# Side-chain swaps in a minibinder against single-stranded DNA-binding protein

The target is a bacterial single-stranded DNA-binding protein.

Target sequence: MSLAKAIVTGTVYRNPEKRFTSSNIAIYSLTLNIGENDEILVRVISKRKALEGILDKVRQGDKILVGGRLQVATSKYLDGSDKRFYEIDASNVELIQSNGANPENITEIEVEQPSMSESSEVDDDEIPF

Starting binder: GPLSYFKVVEGPSEKELRKIKKEVRKAFPSPVLDEFFEELIEEAKENEEKGSSSKFVVIIYFFNQ

Predicted complex (target, then binder):
């Protein structure tokens, strides 16, 4: 097995999609155009809870940096079938430039939320792929 | 110019990764990138210690303005 790591910057091709597994795990998926003159589209996926905040803010046209593992995936929720394709399983995302949107990116203050989920159900979740 | 930065490194050593990190930081200084490179460097050090022939490829692709 070979292991590849990738760091790319690009423009978000369209708004990210957010889906949930049967175990209620959020999966973000987006397409990133890393090309300058010709379109070079790379798929980015994330199941990491730590990235949800920034991925909820990302919109089409934003310029972002993505770092993560480059892998081959076969997915059923992407064109439905056993199509193989390259994607980045993101471990790091940074918004470089927000394009045209300014409403909610006010503060990324990590307030201590008094949510009572210290003992909340742990996810047992895995997408069944 | 506005050329994209593109680099593919197969089986990188710690020294190669530090050189690439330095080049990348000139184009885009970011603590997030620093963390990412530290992880890669640790992985490269482990591979060197084990004498591993595993493929470990780093692909870096930026827009430059």
């Amino acid at each position: 097995m070979s292991l590849a790591k990738a760091i790319v910057t690009g423009t978000v091709y369209r708004n990210p999609e957010k889906r949930f597994t049967s175990s209620n795990i959020a999966i973000y998926s987006l397409t990133l155009n890393i090309g300058e003159n010709d379109e070079i589209l790379v798929r980015v996926i994330s199941k990491r809870k730590a990235l949800e905040g920034i991925l909820d803010k990302v919109r089409q046209g934003d310029k972002i940096l993505v770092g993560g593992r480059l892998q081959v995936a076969t997915s059923k929720y992407l064109d439905g079938s056993d199509k193989r394709f390259y994607e980045i399983d993101a471990s790091n995302v940074e918004l470089i430039q927000s394009n045209g949107a300014n409403p909610e990116n006010i503060t990324e203050i990590e307030v201590e939320q008094p949510s009572m989920s210290e003992s909340s159900e742990v996810d047992d979740d895995e997408i069944p792929f | 110019g506005p050329l994209s930065y593109f680099k593919v490194v197969e089986g990188p050593s710690e020294k190669e990764l530090r050189k690439i990190k330095k080049e990348v930081r000139k184009a885009f200084p970011s603590p997030v990138l620093d963390e990412f490179f530290e992880e890669l460097i640790e992985e490269a050090k482990e591979n060197e210690e084990k004498g591993s022939s595993s493929k470990f490829v780093v692909i870096i692709y930026f827009f430059n303005q």

All structures and outcomes here come from computed predictions, not from measurements.

## 1. L3V/L33W/K55W

The starting binder has no reliable placement on the target, so its contacts are unknown. This mutant shortens loop residue L3 and puts tryptophan in helix 2 and another loop. It is predicted to be tolerated, but remains unplaced and is not kept.

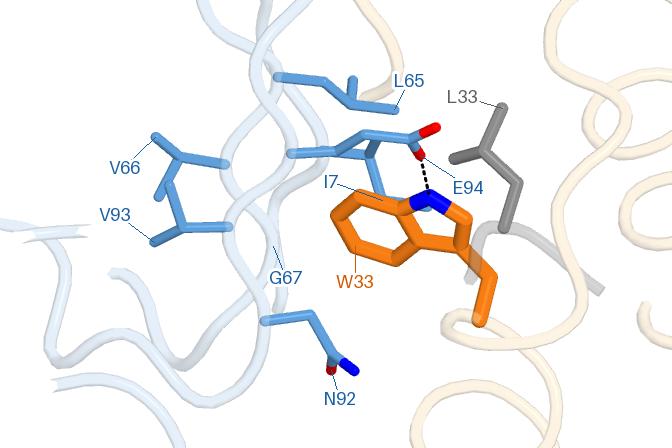
L33W near target I7, L65 and N92, with the old side chain gray, the new one orange and target residues blue. Dashes in these pictures mark polar contacts in a single prediction; a bond that most other predictions lack is treated as absent in the text.

## 2. F36Y/V58E

Binder F36 in helix 2 gains a hydroxyl, and V58 in strand 2 becomes acidic. The pair is predicted to weaken binding. Both sites may prefer nonpolar residues, though there are no dependable contacts to confirm this.

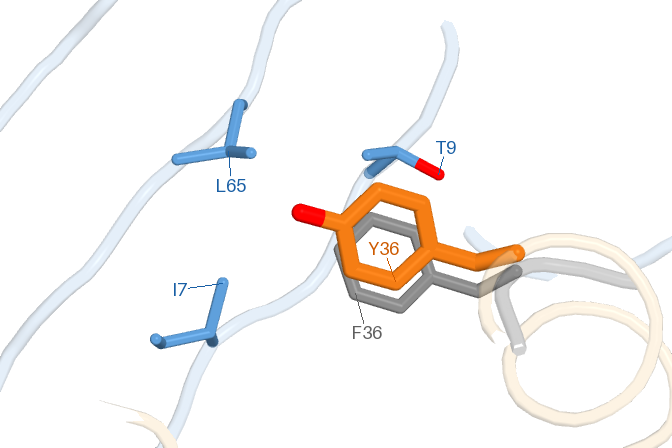
F36Y near target I7, T9 and L65, with the old binder overlaid on the new pose.

## 3. P2R/K55W/Y61R

Arginine replaces the binder's loop P2 and strand 2 Y61, alongside K55W. Predicted binding is essentially unchanged. The docking is still uncertain, and the starting design remains the current lead.

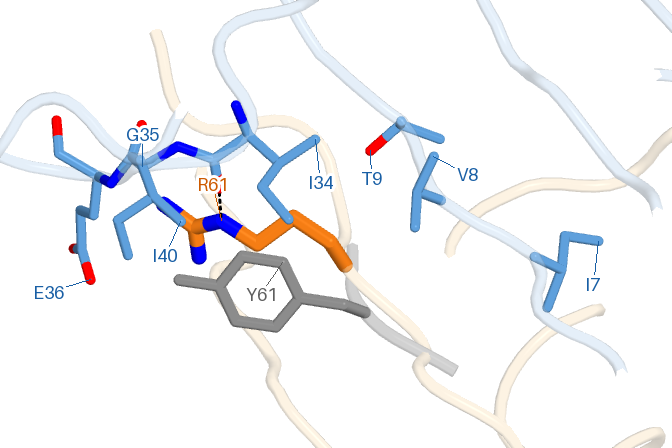
Y61R beside target I7, T9, I34 and E36.

## 4. F36N/V57L

Binder F36 trades its ring for a small amide, while V57 in strand 2 grows to leucine. These swaps are predicted to diminish binding. Lost hydrophobic surface is a possible cause, but neither design docks clearly enough to tell.

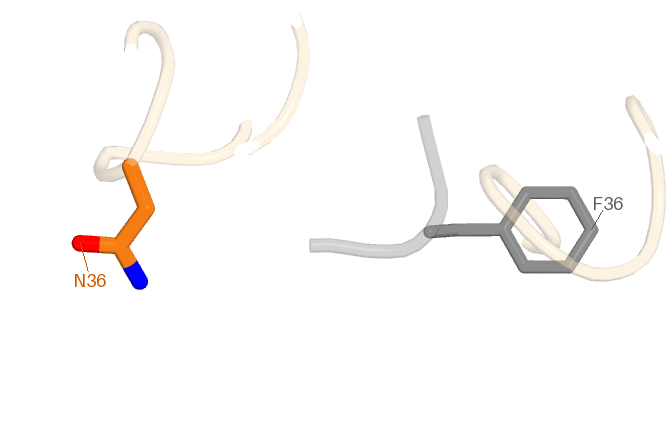
F36N, with the old binder overlaid on the new pose and no target residue close enough to draw.

## 5. E10N/F62L

Binder E10 in strand 1 loses its charge, and F62 in strand 2 becomes leucine. This mutant is predicted to boost binding greatly and becomes the current lead.

A defined interface appears, with binder strand 2 pairing along target L3 to T9 and helix 2 packing alongside. L62 rests against target I7, V8 and T9, while N10 makes no lasting contact. Leucine may fit here better than an aromatic ring, although the two swaps are not tested separately.

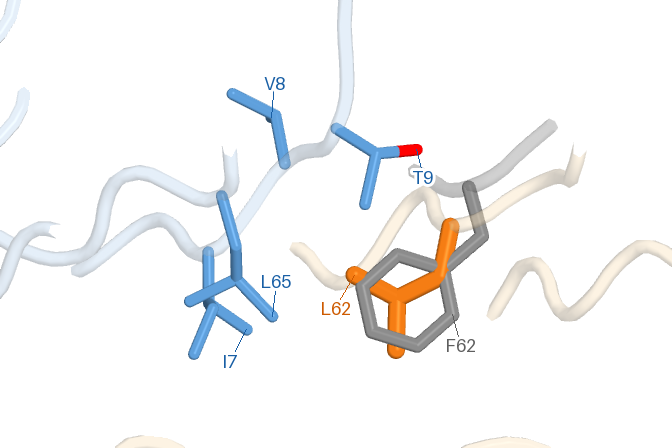
F62L beside target I7, V8, T9 and L65.

## 6. S4L/K50D/F63Y

In the current lead, S4 hydrogen-bonds to target E36, and K50 has no consistent partner. F63 makes a backbone hydrogen bond to target T9 and lies against I34, G35 and E36. Swapping all three is predicted to be severely damaging.

L4 loses the hydrogen bond. Y63 gains one to target T11 but leaves G35 and E36, and binder L62 slips off target I7. These losses apparently outweigh new packing on target L65 and I96.

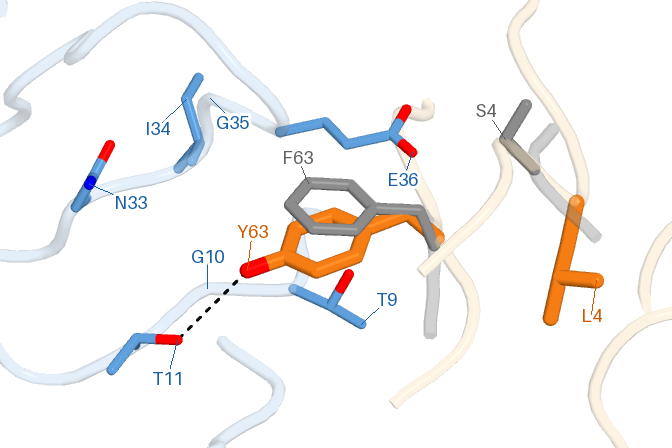
F63Y and S4L around target T9, T11, I34 and E36.

## 7. F36W/L40D

Both swaps lie in helix 2, where F36 covers target I7, G67 and N92, and L40 leans on target K5. The combination is predicted to weaken binding sharply, and the binder no longer docks reliably. Tryptophan may be too bulky, and aspartate may suit a packing site poorly even beside a lysine.

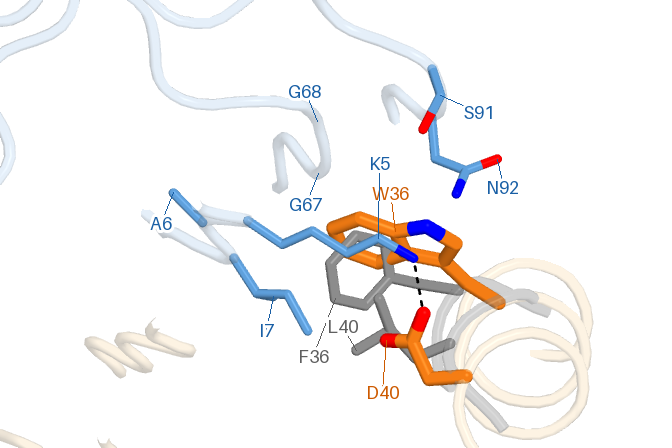
F36W and L40D near target K5, I7, G67 and N92.

## 8. E43G/I60L

Binder E43 forms a salt bridge with target K5, and I60 packs against target I7. Changing them to glycine and leucine is predicted to be highly damaging. No clear binding mode survives. Glycine removes the charge and may loosen helix 2, while leucine favors strands less than isoleucine does.

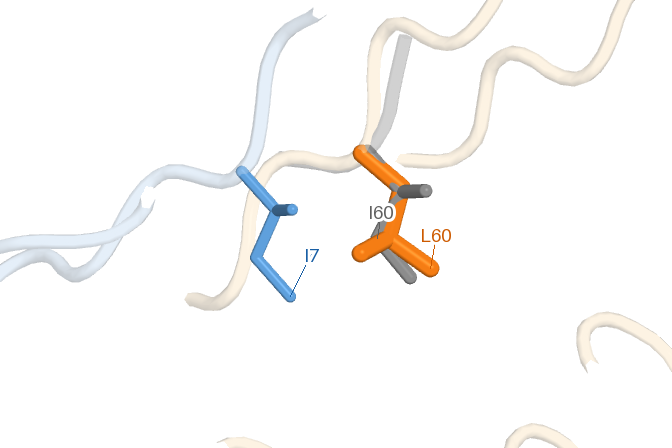
I60L next to target I7.

## 9. V32K/I59L

Binder V32 contacts target N92 and E94. I59 pairs with the backbone of target K5 and I7 and touches A6. This mutant is predicted to diminish binding.

L59 keeps the backbone bonds but loses target A6, and K32 retains only target E94, without a salt bridge. Poorer side-chain fit is a plausible cause, despite added helix contacts with target I7 and G68.

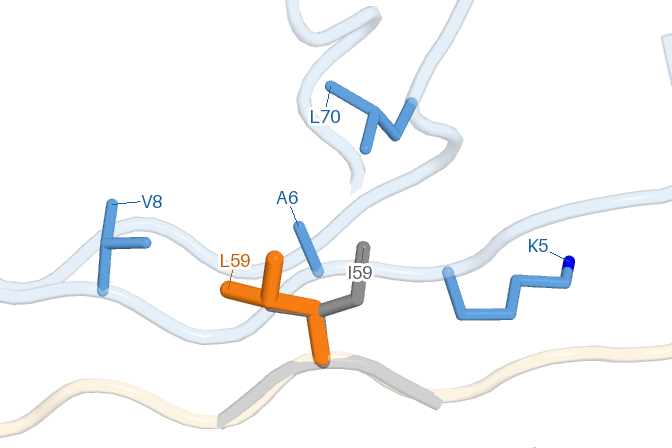
I59L among target K5, A6, V8 and L70.

## 10. V58Y/Q65T

Tyrosine replaces V58, which only grazes target K5, and threonine replaces Q65, which has a backbone hydrogen bond to target K63. The swaps are predicted to weaken binding greatly, leaving the placement uncertain. The modest original contacts do not explain so large a loss.

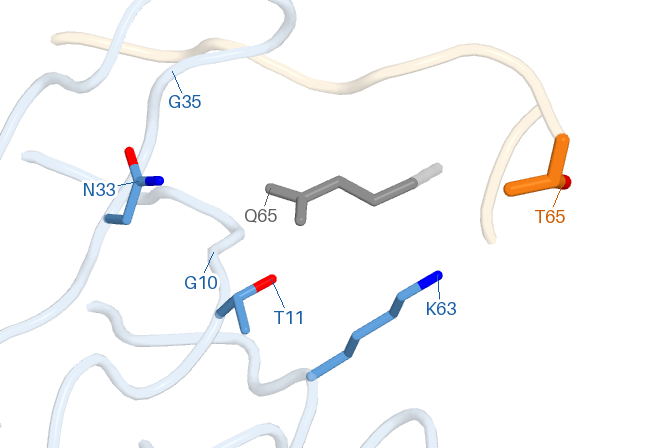
Q65T near target G10, T11 and K63, with the mutant overlaid on the earlier pose.

## 11. Y61T/L62Y

Binder Y61 pairs with the backbone of target I7 and T9 and rests on I34 and E36, while L62 covers target I7 to T9. Replacing both is predicted to be very damaging, and the defined docking disappears. An aromatic residue at 62 again accompanies an unplaced binder, suggesting crowding, but losing the ring at 61 could also contribute.

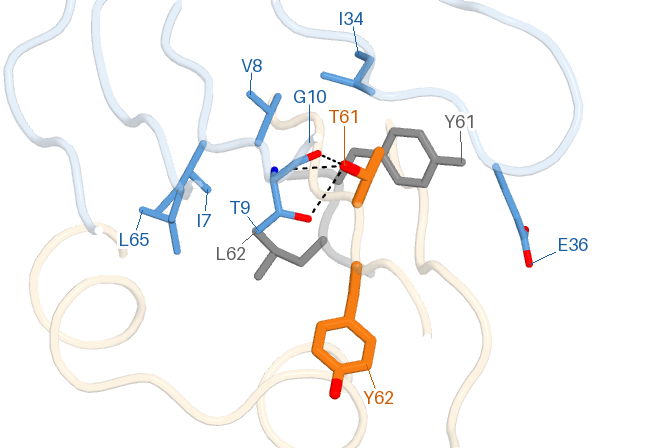
Y61T and L62Y near target I7, T9, I34 and L65.

## 12. V32A/F36A

Alanine trims two helix residues that together cover target I7, G67, N92 and E94. This is predicted to diminish binding substantially. A32 reaches only target E94, and A36 only target I7. Binder F37 and L40 now touch that isoleucine while binder I60 leaves it, suggesting that repacking cannot replace the missing bulk.

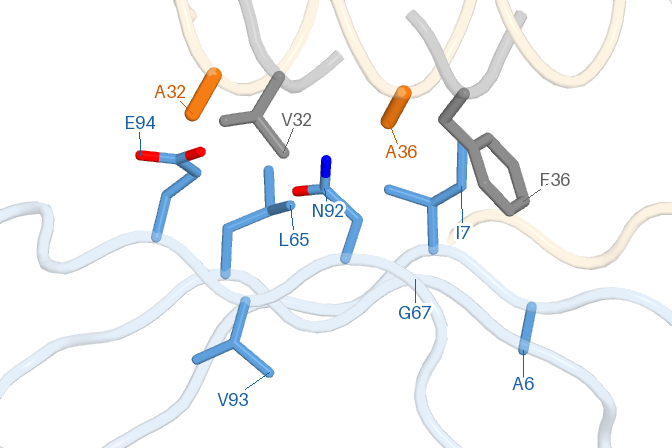
F36A and V32A facing target I7, G67, N92 and E94.

## 13. V32Y/Q65Y

Tyrosines replace V32, which sits on target N92 and E94, and Q65, which bonds to target K63. The pair is predicted to be strongly damaging.

Y32 shifts to target I7, G67 and N92. Y65 meets target G10, K63 and I96 but lacks the hydrogen bond. The rings may fit awkwardly, though these contacts do not account for the size of the drop.

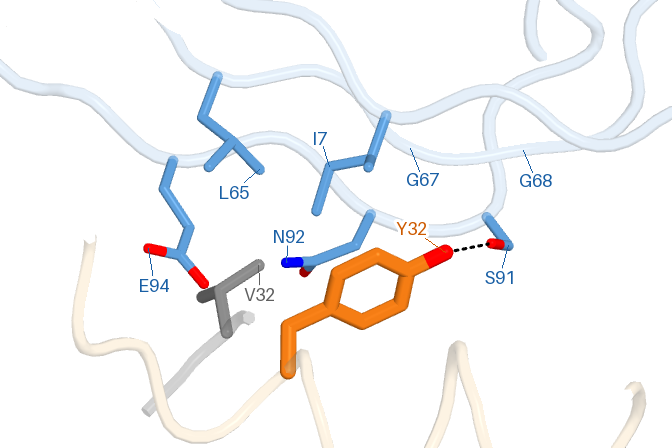
V32Y near target I7, G67, N92 and E94.

## 14. N47R/S54E/Y61K

Binder N47 in helix 2 has no persistent contact, loop residue S54 brushes target M1, and the Y61 ring lies on target I34 and E36. The mutant is predicted to strengthen binding and becomes the current lead.

R47 and E54 both hydrogen-bond to the backbone of target M1. K61 preserves the strand pairing and adds a salt bridge to target E36 and a hydrogen bond to the I34 backbone. Binder E43 exchanges its bridge to target K5 for packing on target L3. Long polar side chains may secure both ends of the paired strands, but no single swap can be credited.

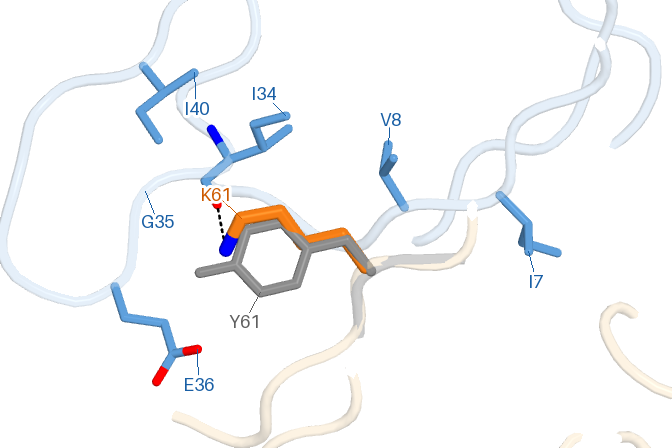
Y61K beside target I34, G35 and E36.

## 15. F6R/V57T

Binder F6 in strand 1 lacks a regular partner, while V57 pairs with the backbone of target L3 and K5. The swaps are predicted to be tolerated, without a gain, and are not carried forward.

T57 keeps the pairing and hydrogen-bonds to target S2 and D124, and R6 engages target F129. The target's tail may be too mobile for contacts there to add much.

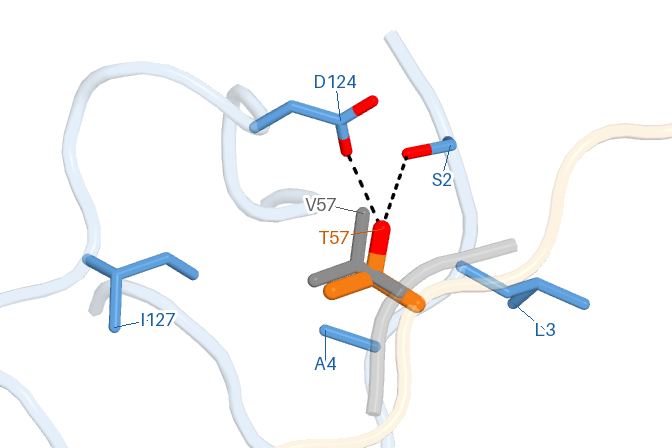
V57T near target S2, L3, A4 and D124.

## 16. L40V/K55E

Binder L40, which packs against target K5, shrinks to valine. Loop residue K55, backbone-paired with target L3, reverses its charge. The combination is predicted to be advantageous and becomes the current lead.

Both positions keep their contacts. Binder E39 gains a salt bridge to target K5 and binder E35 a hydrogen bond to target N92, while F36 leaves target G67. The smaller valine may let helix 2 settle differently, though the charge reversal could matter too.

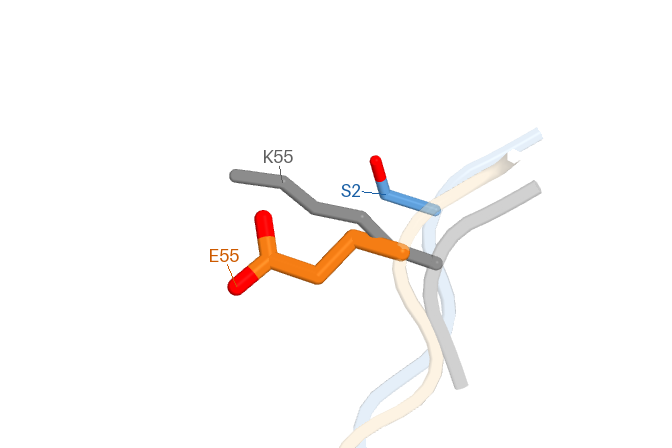
K55E next to target S2.

## The best design

The best design carries E10N/L40V/N47R/S54E/K55E/Y61K/F62L, from mutants 5, 14 and 16. Together these swaps are predicted to strengthen binding greatly over the start, with a confidently modelled interface.

Final binder: GPLSYFKVVNGPSEKELRKIKKEVRKAFPSPVLDEFFEEVIEEAKEREEKGSSEEFVVIIKLFNQ

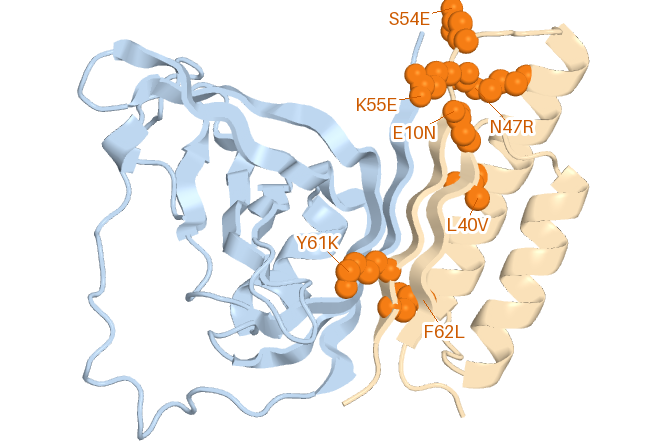
The final complex, with the target pale blue, the binder pale orange and changed side chains as orange spheres.

## What this target wants

The predictions favor a binder strand that pairs with target L3, K5, I7 and T9 through the backbone of positions 55, 57, 59 and 61. Its preferred packing residues are isoleucine at 59 and 60, against target A6 and I7, leucine at 62, over target I7 to T9, and phenylalanine at 63, near target I34.

On helix 2, they favor V32, L33, F36 and V40 as a nonpolar face over target K5, I7 and L65, with glutamates at 35 and 39 reaching target N92 and K5. Long polar residues suit the ends: R47 and E54 at target M1, and K61 at the backbone of target I34.

Because the swaps come in groups, each warning is tentative. The predictions argue against aromatics at binder 62, replacing V32, F36 or V58, leucine at 59 or 60, tyrosine at 63, and aspartate at 40 or glycine at 43. They favor a close fit along the target's strand over extra bulk or added contacts with its tail.